What an antibody needs to bind L-rhamnose mutarotase

A threonine on a helix of L-rhamnose mutarotase from Georgenia faecalis lies at the heart of this site, ringed by side chains from an antibody Fv. The complexes described here are all predictions, and each binding outcome is computed from them rather than measured.

Target sequence: MAGELTAFMYVLEDGAGEEYDARHAQVWPEIVELMRGAGVEWYRLWRRDALVVGLMSSREPFRTTHDFLATHPVQVAWSGTMAHLFRETTDADGAPLVLREVFDLAHP

Starting Fv: VH: QVQLVQSGAEVKKPGSSVKVSCKAFGGTFSNMLISWVRQAPGQGLEWMGRILPGKGITNYAQKFQGRVTLIADKSTNTAYMELSSLRSEDTAVYYCAGWGVGKNLEPVHIWGQGTMVTVSS VL: DIQMTQSPSSLSASVGDRVTITCRASQGIKKFVAWYQQKPEKAPKSLIYATSTLHSGVPSRFSGSGSGTDFTLTISSLQPEDFATYYCQQFNTYYDTFGGGTKVEIK

Numbering is sequential along each chain. HC and LC mark the antibody's heavy and light chains, and residues with neither label belong to the target.

The threonine is Thr71. In the starting model, HC CDR-H1 and CDR-H2 surround it, while CDR-H3 lies along the stretch from Pro73 to Thr81. The LC reaches Phe68, His72 and the helix bearing Glu30. Each step makes one or more substitutions in the best design so far.

Step 1. HC Leu33Phe enlarges a CDR-H1 side chain that rests on Thr71, Pro73 and Val76. Carrying it, the antibody is probably a weaker binder than the starting design, which stays in place. The ring keeps Pro73 and Val76 but loses Thr71, and CDR-H2 gives up packing on Asp67, Ala70 and Thr71. Its bulk may push the neighbouring loop off the helix, a cost that new contacts farther away do not repay.

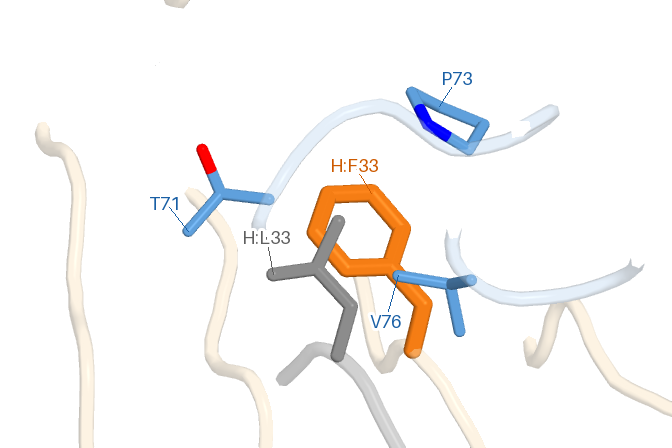
HC Leu33Phe beside Thr71, Pro73 and Val76, with the old side chain gray, the new one orange and the target's residues blue. Here and below, any dashes link polar atoms that lie close in one sampled model; some don't hold up in repeat predictions, and the text doesn't count them.

Step 2. HC Arg50Pro replaces a CDR-H2 arginine that packs against Thr71 and hydrogen-bonds to both its backbone and its side chain. My guess from the prediction is that this weakens binding, so arginine stays. The model cannot place the proline variant with confidence. Proline has no hydrogen-bond donor and may also distort the strand, either of which could explain the loss.

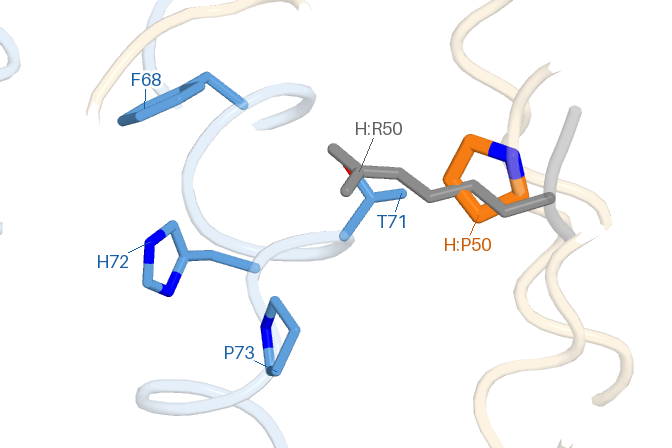
HC Arg50Pro with Phe68, Thr71, His72 and Pro73.

Step 3. HC Leu52Asn puts an amide in place of a CDR-H2 leucine lying against Ala70 and Thr71. Computationally, this variant binds more favorably, and it becomes the best design so far. The asparagine hydrogen-bonds to the backbone of Ala70, plausibly satisfying an exposed carbonyl near the helix end. The neighbours adjust too: HC Pro107 gains Trp28, while HC Arg50 loses its bond to the Thr71 side chain and HC Trp99 its bond to the Pro73 backbone. The gain may reflect this whole rearrangement.

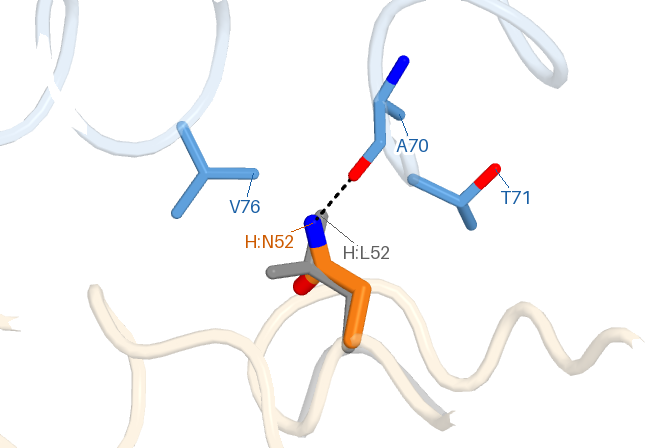
HC Leu52Asn with Ala70, Thr71 and Val76.

Step 4. HC Asn31Trp and HC Val101Tyr introduce aromatic rings where the asparagine grazes Val76 and Ala83 and the valine sits on Gly80. The pair brings no clear predicted change from the best design so far and is left behind. The tryptophan spreads over Ser79, Ala83, Phe86 and Thr89, and the tyrosine covers Gly80 and Ala83. This edge apparently has room for rings, but the extra contact earns nothing evident.

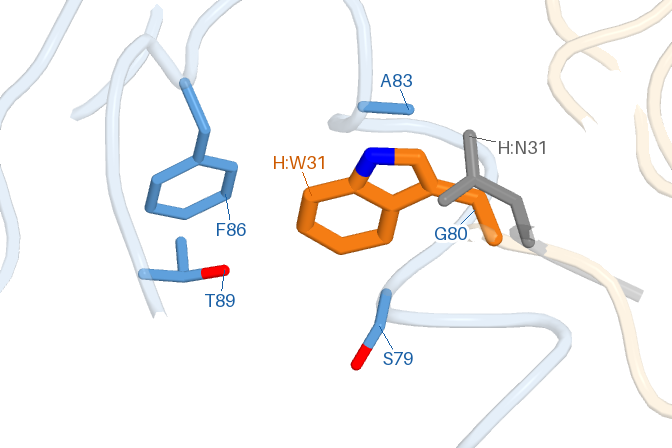
HC Asn31Trp with Ser79, Gly80, Ala83, Phe86 and Thr89.

Step 5. HC Leu33Arg puts a charge against Thr71, Pro73 and Val76, while LC Thr53Ile changes a CDR-L2 residue that only brushes Glu30. Predicted binding drops sharply, and neither is kept. The antibody docks differently, with the arginine bonding to the backbones of Phe68 and Thr71 and the isoleucine landing on Gly80. A charge on a largely nonpolar patch is a plausible cause, although the two substitutions cannot be separated.

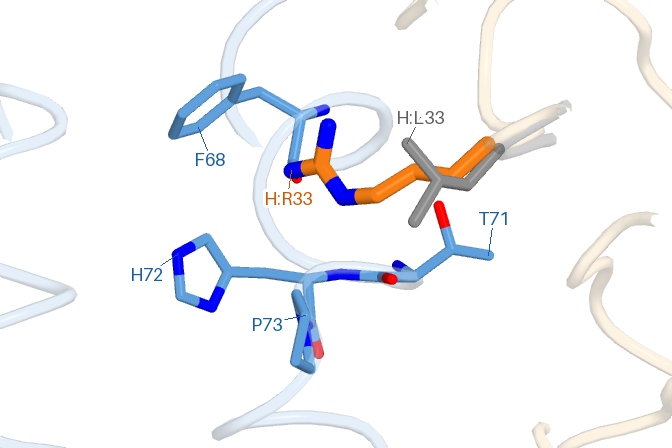
HC Leu33Arg with Phe68, Thr71, His72 and Pro73, the old binder laid onto the new pose.

Step 6. HC Leu105Met alters a CDR-H3 residue in glancing contact with Arg23, Thr81 and His84. With methionine, the antibody probably binds no differently from the best design so far, so leucine remains. The new side chain settles on Thr81. Exchanging similar hydrophobic residues at the rim likely changes little that matters.

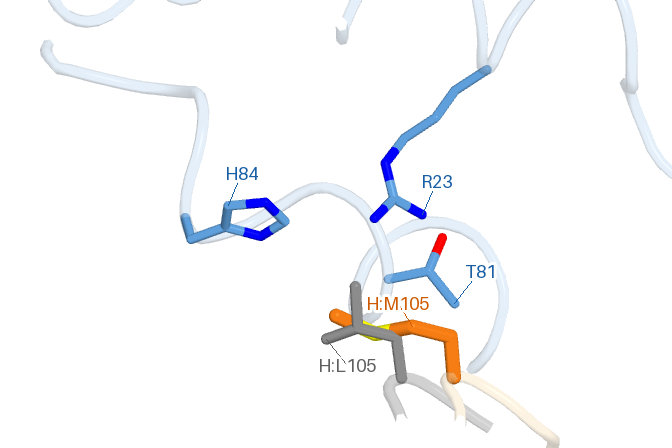
HC Leu105Met with Arg23, Thr81 and His84.

Step 7. HC Trp99Met and HC Pro107Trp move a large ring within CDR-H3, where the original tryptophan rests on Pro73 and the proline on Trp28 and Ala77. I expect this pair to weaken binding, and it is dropped. Methionine still meets Pro73, while the new tryptophan touches Pro73 and Ala77 but misses Trp28. Losing the original ring or crowding the loop could be responsible, and the contacts do not settle which.

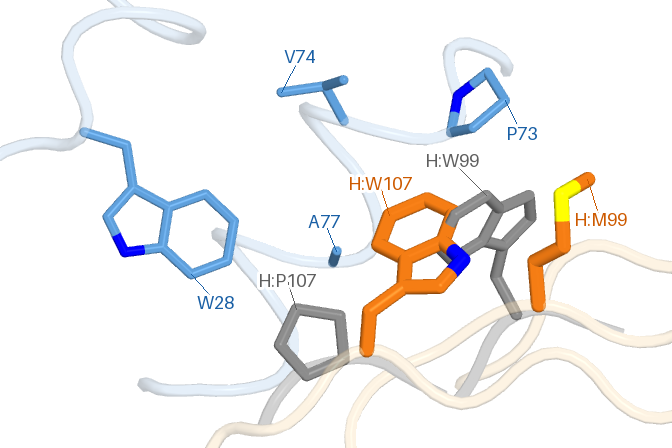
HC Pro107Trp and HC Trp99Met with Trp28, Pro73, Val74 and Ala77.

Step 8. LC Thr93Ile makes a CDR-L3 residue at the fringe of Phe68 larger and nonpolar. In the computation, this variant binds far less favorably than the best design so far and is discarded. Isoleucine packs on Ala38 and Phe68, while LC Phe91 loses Val74. The loop may be nudged out of position, but these modest changes do not explain so large a fall.

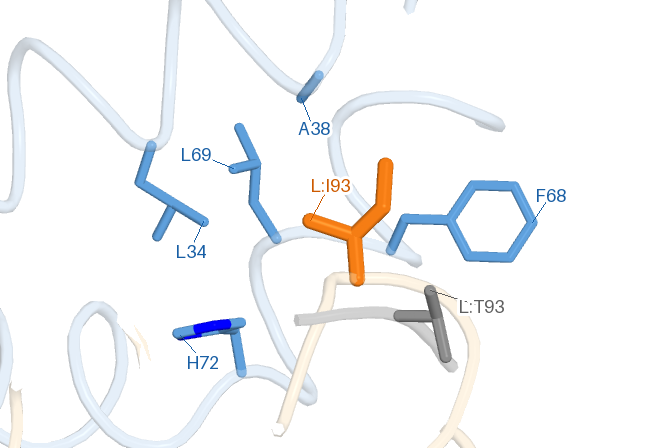
LC Thr93Ile with Leu34, Ala38, Phe68, Leu69 and His72.

Step 9. HC Ile57Leu reshapes a CDR-H2 side chain lying on Asp67 and Thr71, and LC Tyr94His changes a CDR-L3 ring that rests on Phe68. The pair is a predicted improvement on the best design so far, and both are carried forward. Each new residue touches the same partners as its predecessor. A subtly better fit is possible, but the contacts reveal neither the reason nor which substitution helps.

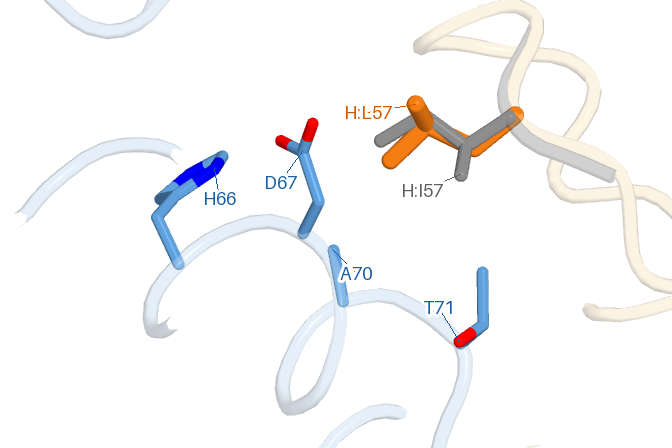
HC Ile57Leu with His66, Asp67, Ala70 and Thr71.

Step 10. HC Leu57Tyr places a ring at Asp67 and Thr71, while LC Lys31Arg changes a CDR-L1 lysine that now touches Glu30 and forms a salt bridge with Glu33. Modelled binding goes down steeply, so both are set aside. Tyrosine hydrogen-bonds to Arg63 and Asp67 and packs on Ala70, but leaves Thr71. Arginine keeps the salt bridge and adds a backbone hydrogen bond with Glu33. The new bonds may not make up for uncovering Thr71, though either substitution could be at fault.

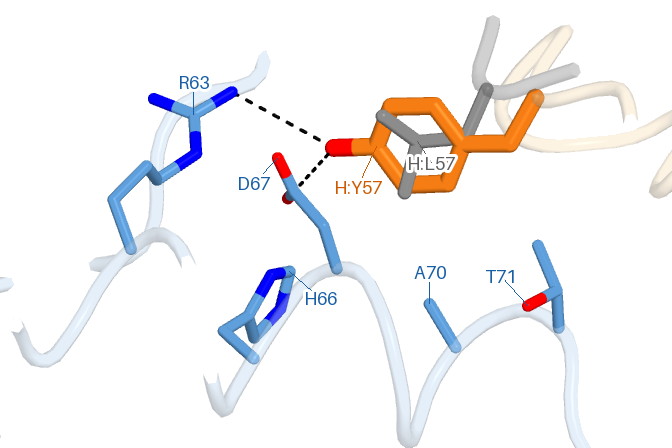
HC Leu57Tyr with Arg63, His66, Asp67, Ala70 and Thr71.

Step 11. HC Asn59Tyr replaces a CDR-H2 amide hydrogen-bonded to Thr71, and HC Leu105Ser shrinks the residue skimming Arg23, Thr81 and His84. Carrying both, the antibody is probably a much weaker binder, and the best design so far stands. Tyrosine packs on Thr71 without the hydrogen bond, and serine touches Thr81. Losing a partner for the threonine hydroxyl is the likelier cause, but neither substitution is tested alone.

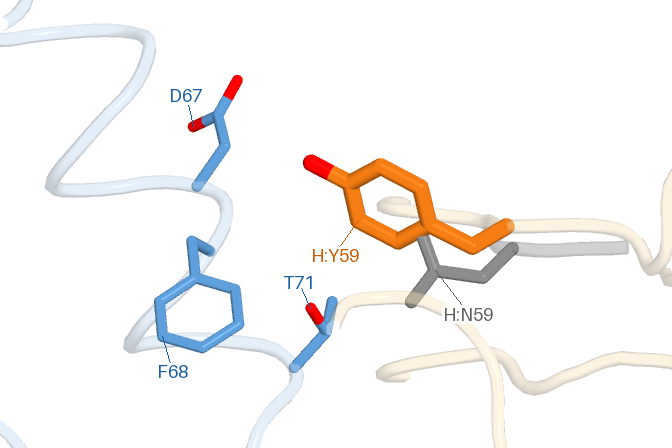
HC Asn59Tyr with Asp67, Phe68 and Thr71.

Step 12. HC Leu57Phe, on its own, replaces the leucine lying across Asp67 and Thr71. My reading of the model is that it greatly weakens binding, so leucine stays. Phenylalanine keeps both contacts and adds Ala70, while LC Lys31 loses its salt bridge with Glu33. Together with step 10, this suggests that a rigid ring fits here less well than a branched aliphatic chain, even when it still reaches Thr71.

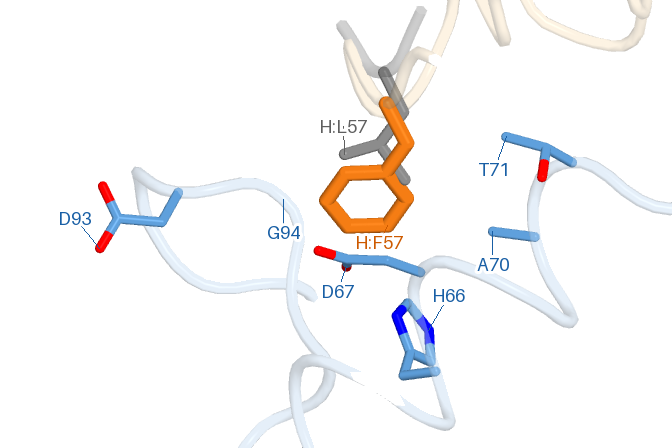
HC Leu57Phe with His66, Asp67, Ala70, Thr71, Asp93 and Gly94.

Step 13. HC Leu33Val shortens the side chain spanning Thr71, Pro73 and Val76. Computationally, the variant binds much less well than the best design so far and is not retained. Valine reaches only Val76, and the salt bridge between LC Lys31 and Glu33 again disappears. Phenylalanine, arginine and valine each lose part of leucine's footprint, which suggests that this spot calls for a nonpolar side chain of just that size.

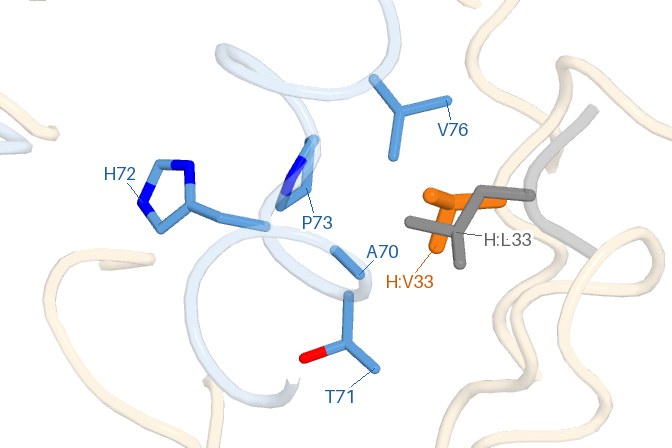
HC Leu33Val with Ala70, Thr71, His72, Pro73 and Val76.

Step 14. HC Asn52Phe swaps the amide bonded to the Ala70 backbone for an aromatic ring. The prediction is a large regression from the best design so far, and asparagine is kept. Phenylalanine packs on Val76 instead. HC Trp99 regains its bond to the Pro73 backbone, but HC Pro107 loses Trp28 and LC Lys31 its salt bridge. The ring is probably too large to sit against Ala70.

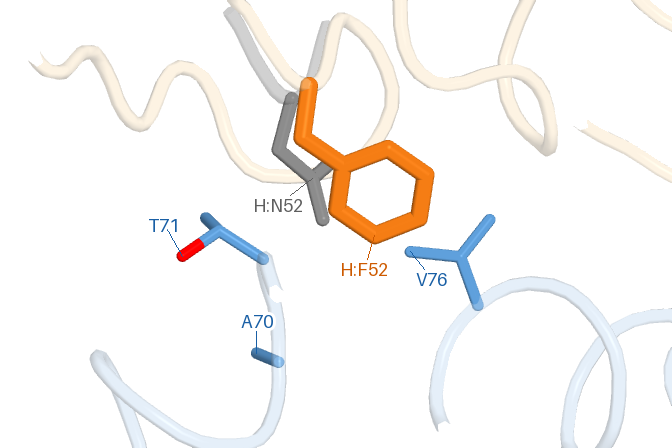
HC Asn52Phe with Ala70, Thr71 and Val76.

Step 15. HC Asn52Leu gives up the same hydrogen bond to Ala70 and restores the starting residue. Predicted binding stays about where it is, and the design keeps asparagine. Leucine again lies on Ala70 and Thr71, and HC Trp99 recovers its Pro73 bond, while HC Lys55 and HC Pro107 lose contacts. This tempers step 3: asparagine's advantage seems to depend on its surroundings, and a side chain of similar size can compensate through packing.

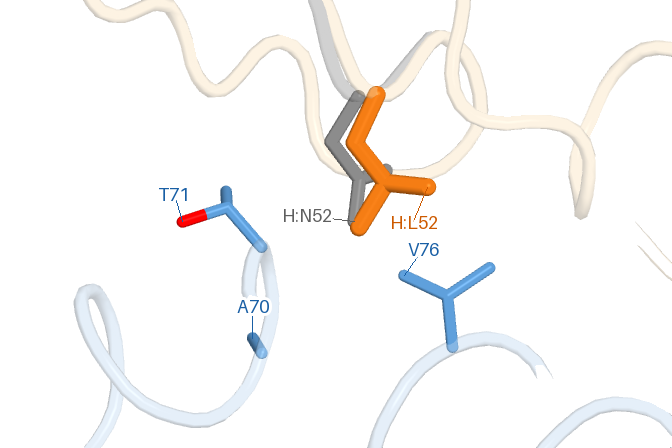
HC Asn52Leu with Ala70, Thr71 and Val76.

Step 16. LC Lys31Ser removes the long, charged side chain that touches Glu30 and pairs with Glu33. With serine, the antibody is probably a stronger binder, and it becomes the best design so far. Both side-chain and backbone hydrogen bonds now link this position to Glu33, and LC Phe32 packs against that glutamate too. A short polar residue may let the loop sit closer, and exposed salt bridges are often worth little. That also casts doubt on the lost bridge as the cause in steps 12 to 14.

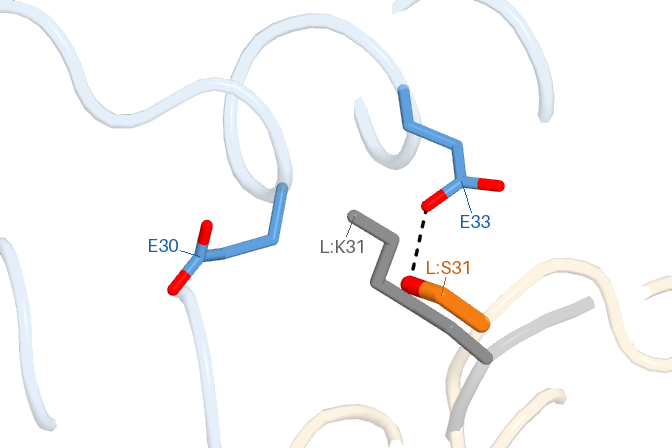
LC Lys31Ser with Glu30 and Glu33.

Step 17. HC Lys55Arg, HC Pro107Val, LC Ile29Val and LC Lys30Gly arrive together. HC Lys55 touches His66, Ala70 and Gly94, bonding to the Gly94 backbone, and HC Pro107 rests on Trp28 and Ala77. LC Lys30 lies on Glu33 and Gly37, while LC Ile29 makes no lasting contact. I expect the set to strengthen binding, and all are kept. The arginine moves to Thr90, HC Val107 holds the proline's contacts, the glycine only grazes Glu33, and LC Val29 stays clear of the target. HC Val101 gains Ala77 as HC Trp99 loses it, and HC Leu105 settles on Thr81. CDR-H3 may be better seated, but no single substitution can take the credit.

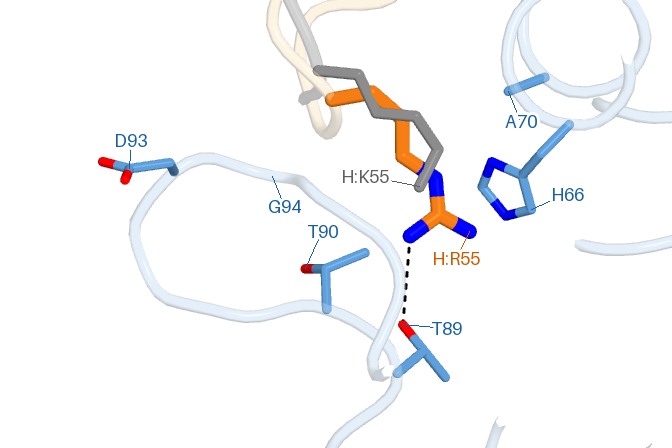
HC Lys55Arg with His66, Ala70, Thr89, Thr90, Asp93 and Gly94.

This design is the best overall, with a confidently modelled interface and far better predicted binding than the start. It carries HC Leu52Asn, HC Lys55Arg, HC Ile57Leu and HC Pro107Val, together with LC Ile29Val, LC Lys30Gly, LC Lys31Ser and LC Tyr94His.

Final Fv: VH: QVQLVQSGAEVKKPGSSVKVSCKAFGGTFSNMLISWVRQAPGQGLEWMGRINPGRGLTNYAQKFQGRVTLIADKSTNTAYMELSSLRSEDTAVYYCAGWGVGKNLEVVHIWGQGTMVTVSS VL: DIQMTQSPSSLSASVGDRVTITCRASQGVGSFVAWYQQKPEKAPKSLIYATSTLHSGVPSRFSGSGSGTDFTLTISSLQPEDFATYYCQQFNTHYDTFGGGTKVEIK

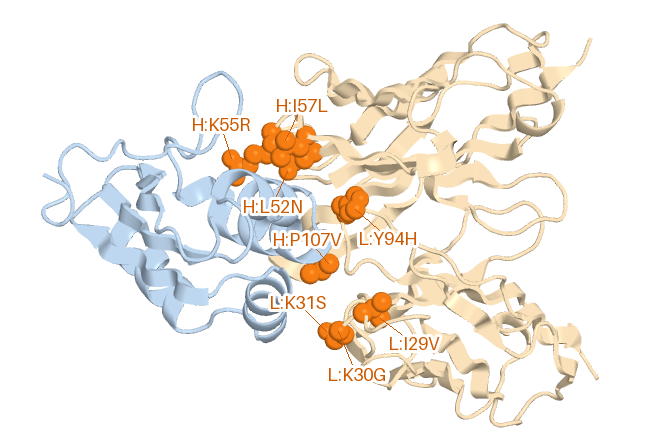
The whole final complex, with the target pale blue, the binder pale orange and the side chains that differ from the start as orange spheres.

The predictions favor a close, moderately sized fit around Thr71. HC Leu33 spans Thr71, Pro73 and Val76, and HC Leu57 covers Asp67 and Thr71. HC Arg50 and HC Asn59 supply hydrogen bonds to the threonine's backbone and side chain. Beside Ala70, HC position 52 suits asparagine, with leucine comparable in a later background.

Farther out, the favored design lays nonpolar CDR-H3 side chains along the target: HC Trp99 on Pro73, HC Val101 on Ala77 and Gly80, and HC Val107 on Trp28 and Ala77. LC Phe32 and LC Phe91 flank His72 and Val74, though neither is varied here. At Glu33, the models prefer a small hydrogen-bonding serine to lysine at LC position 31.

The predictions argue against aromatic rings at HC positions 33, 52 and 57, valine at HC 33, proline at HC 50 and isoleucine at LC 93. Arginine at HC 33 and tyrosine at HC 59 are also suspect, though each is seen only in a pair. Added bulk near Ala83 brings no computed benefit, so the models favor a precise fit around Thr71 over simply covering more surface.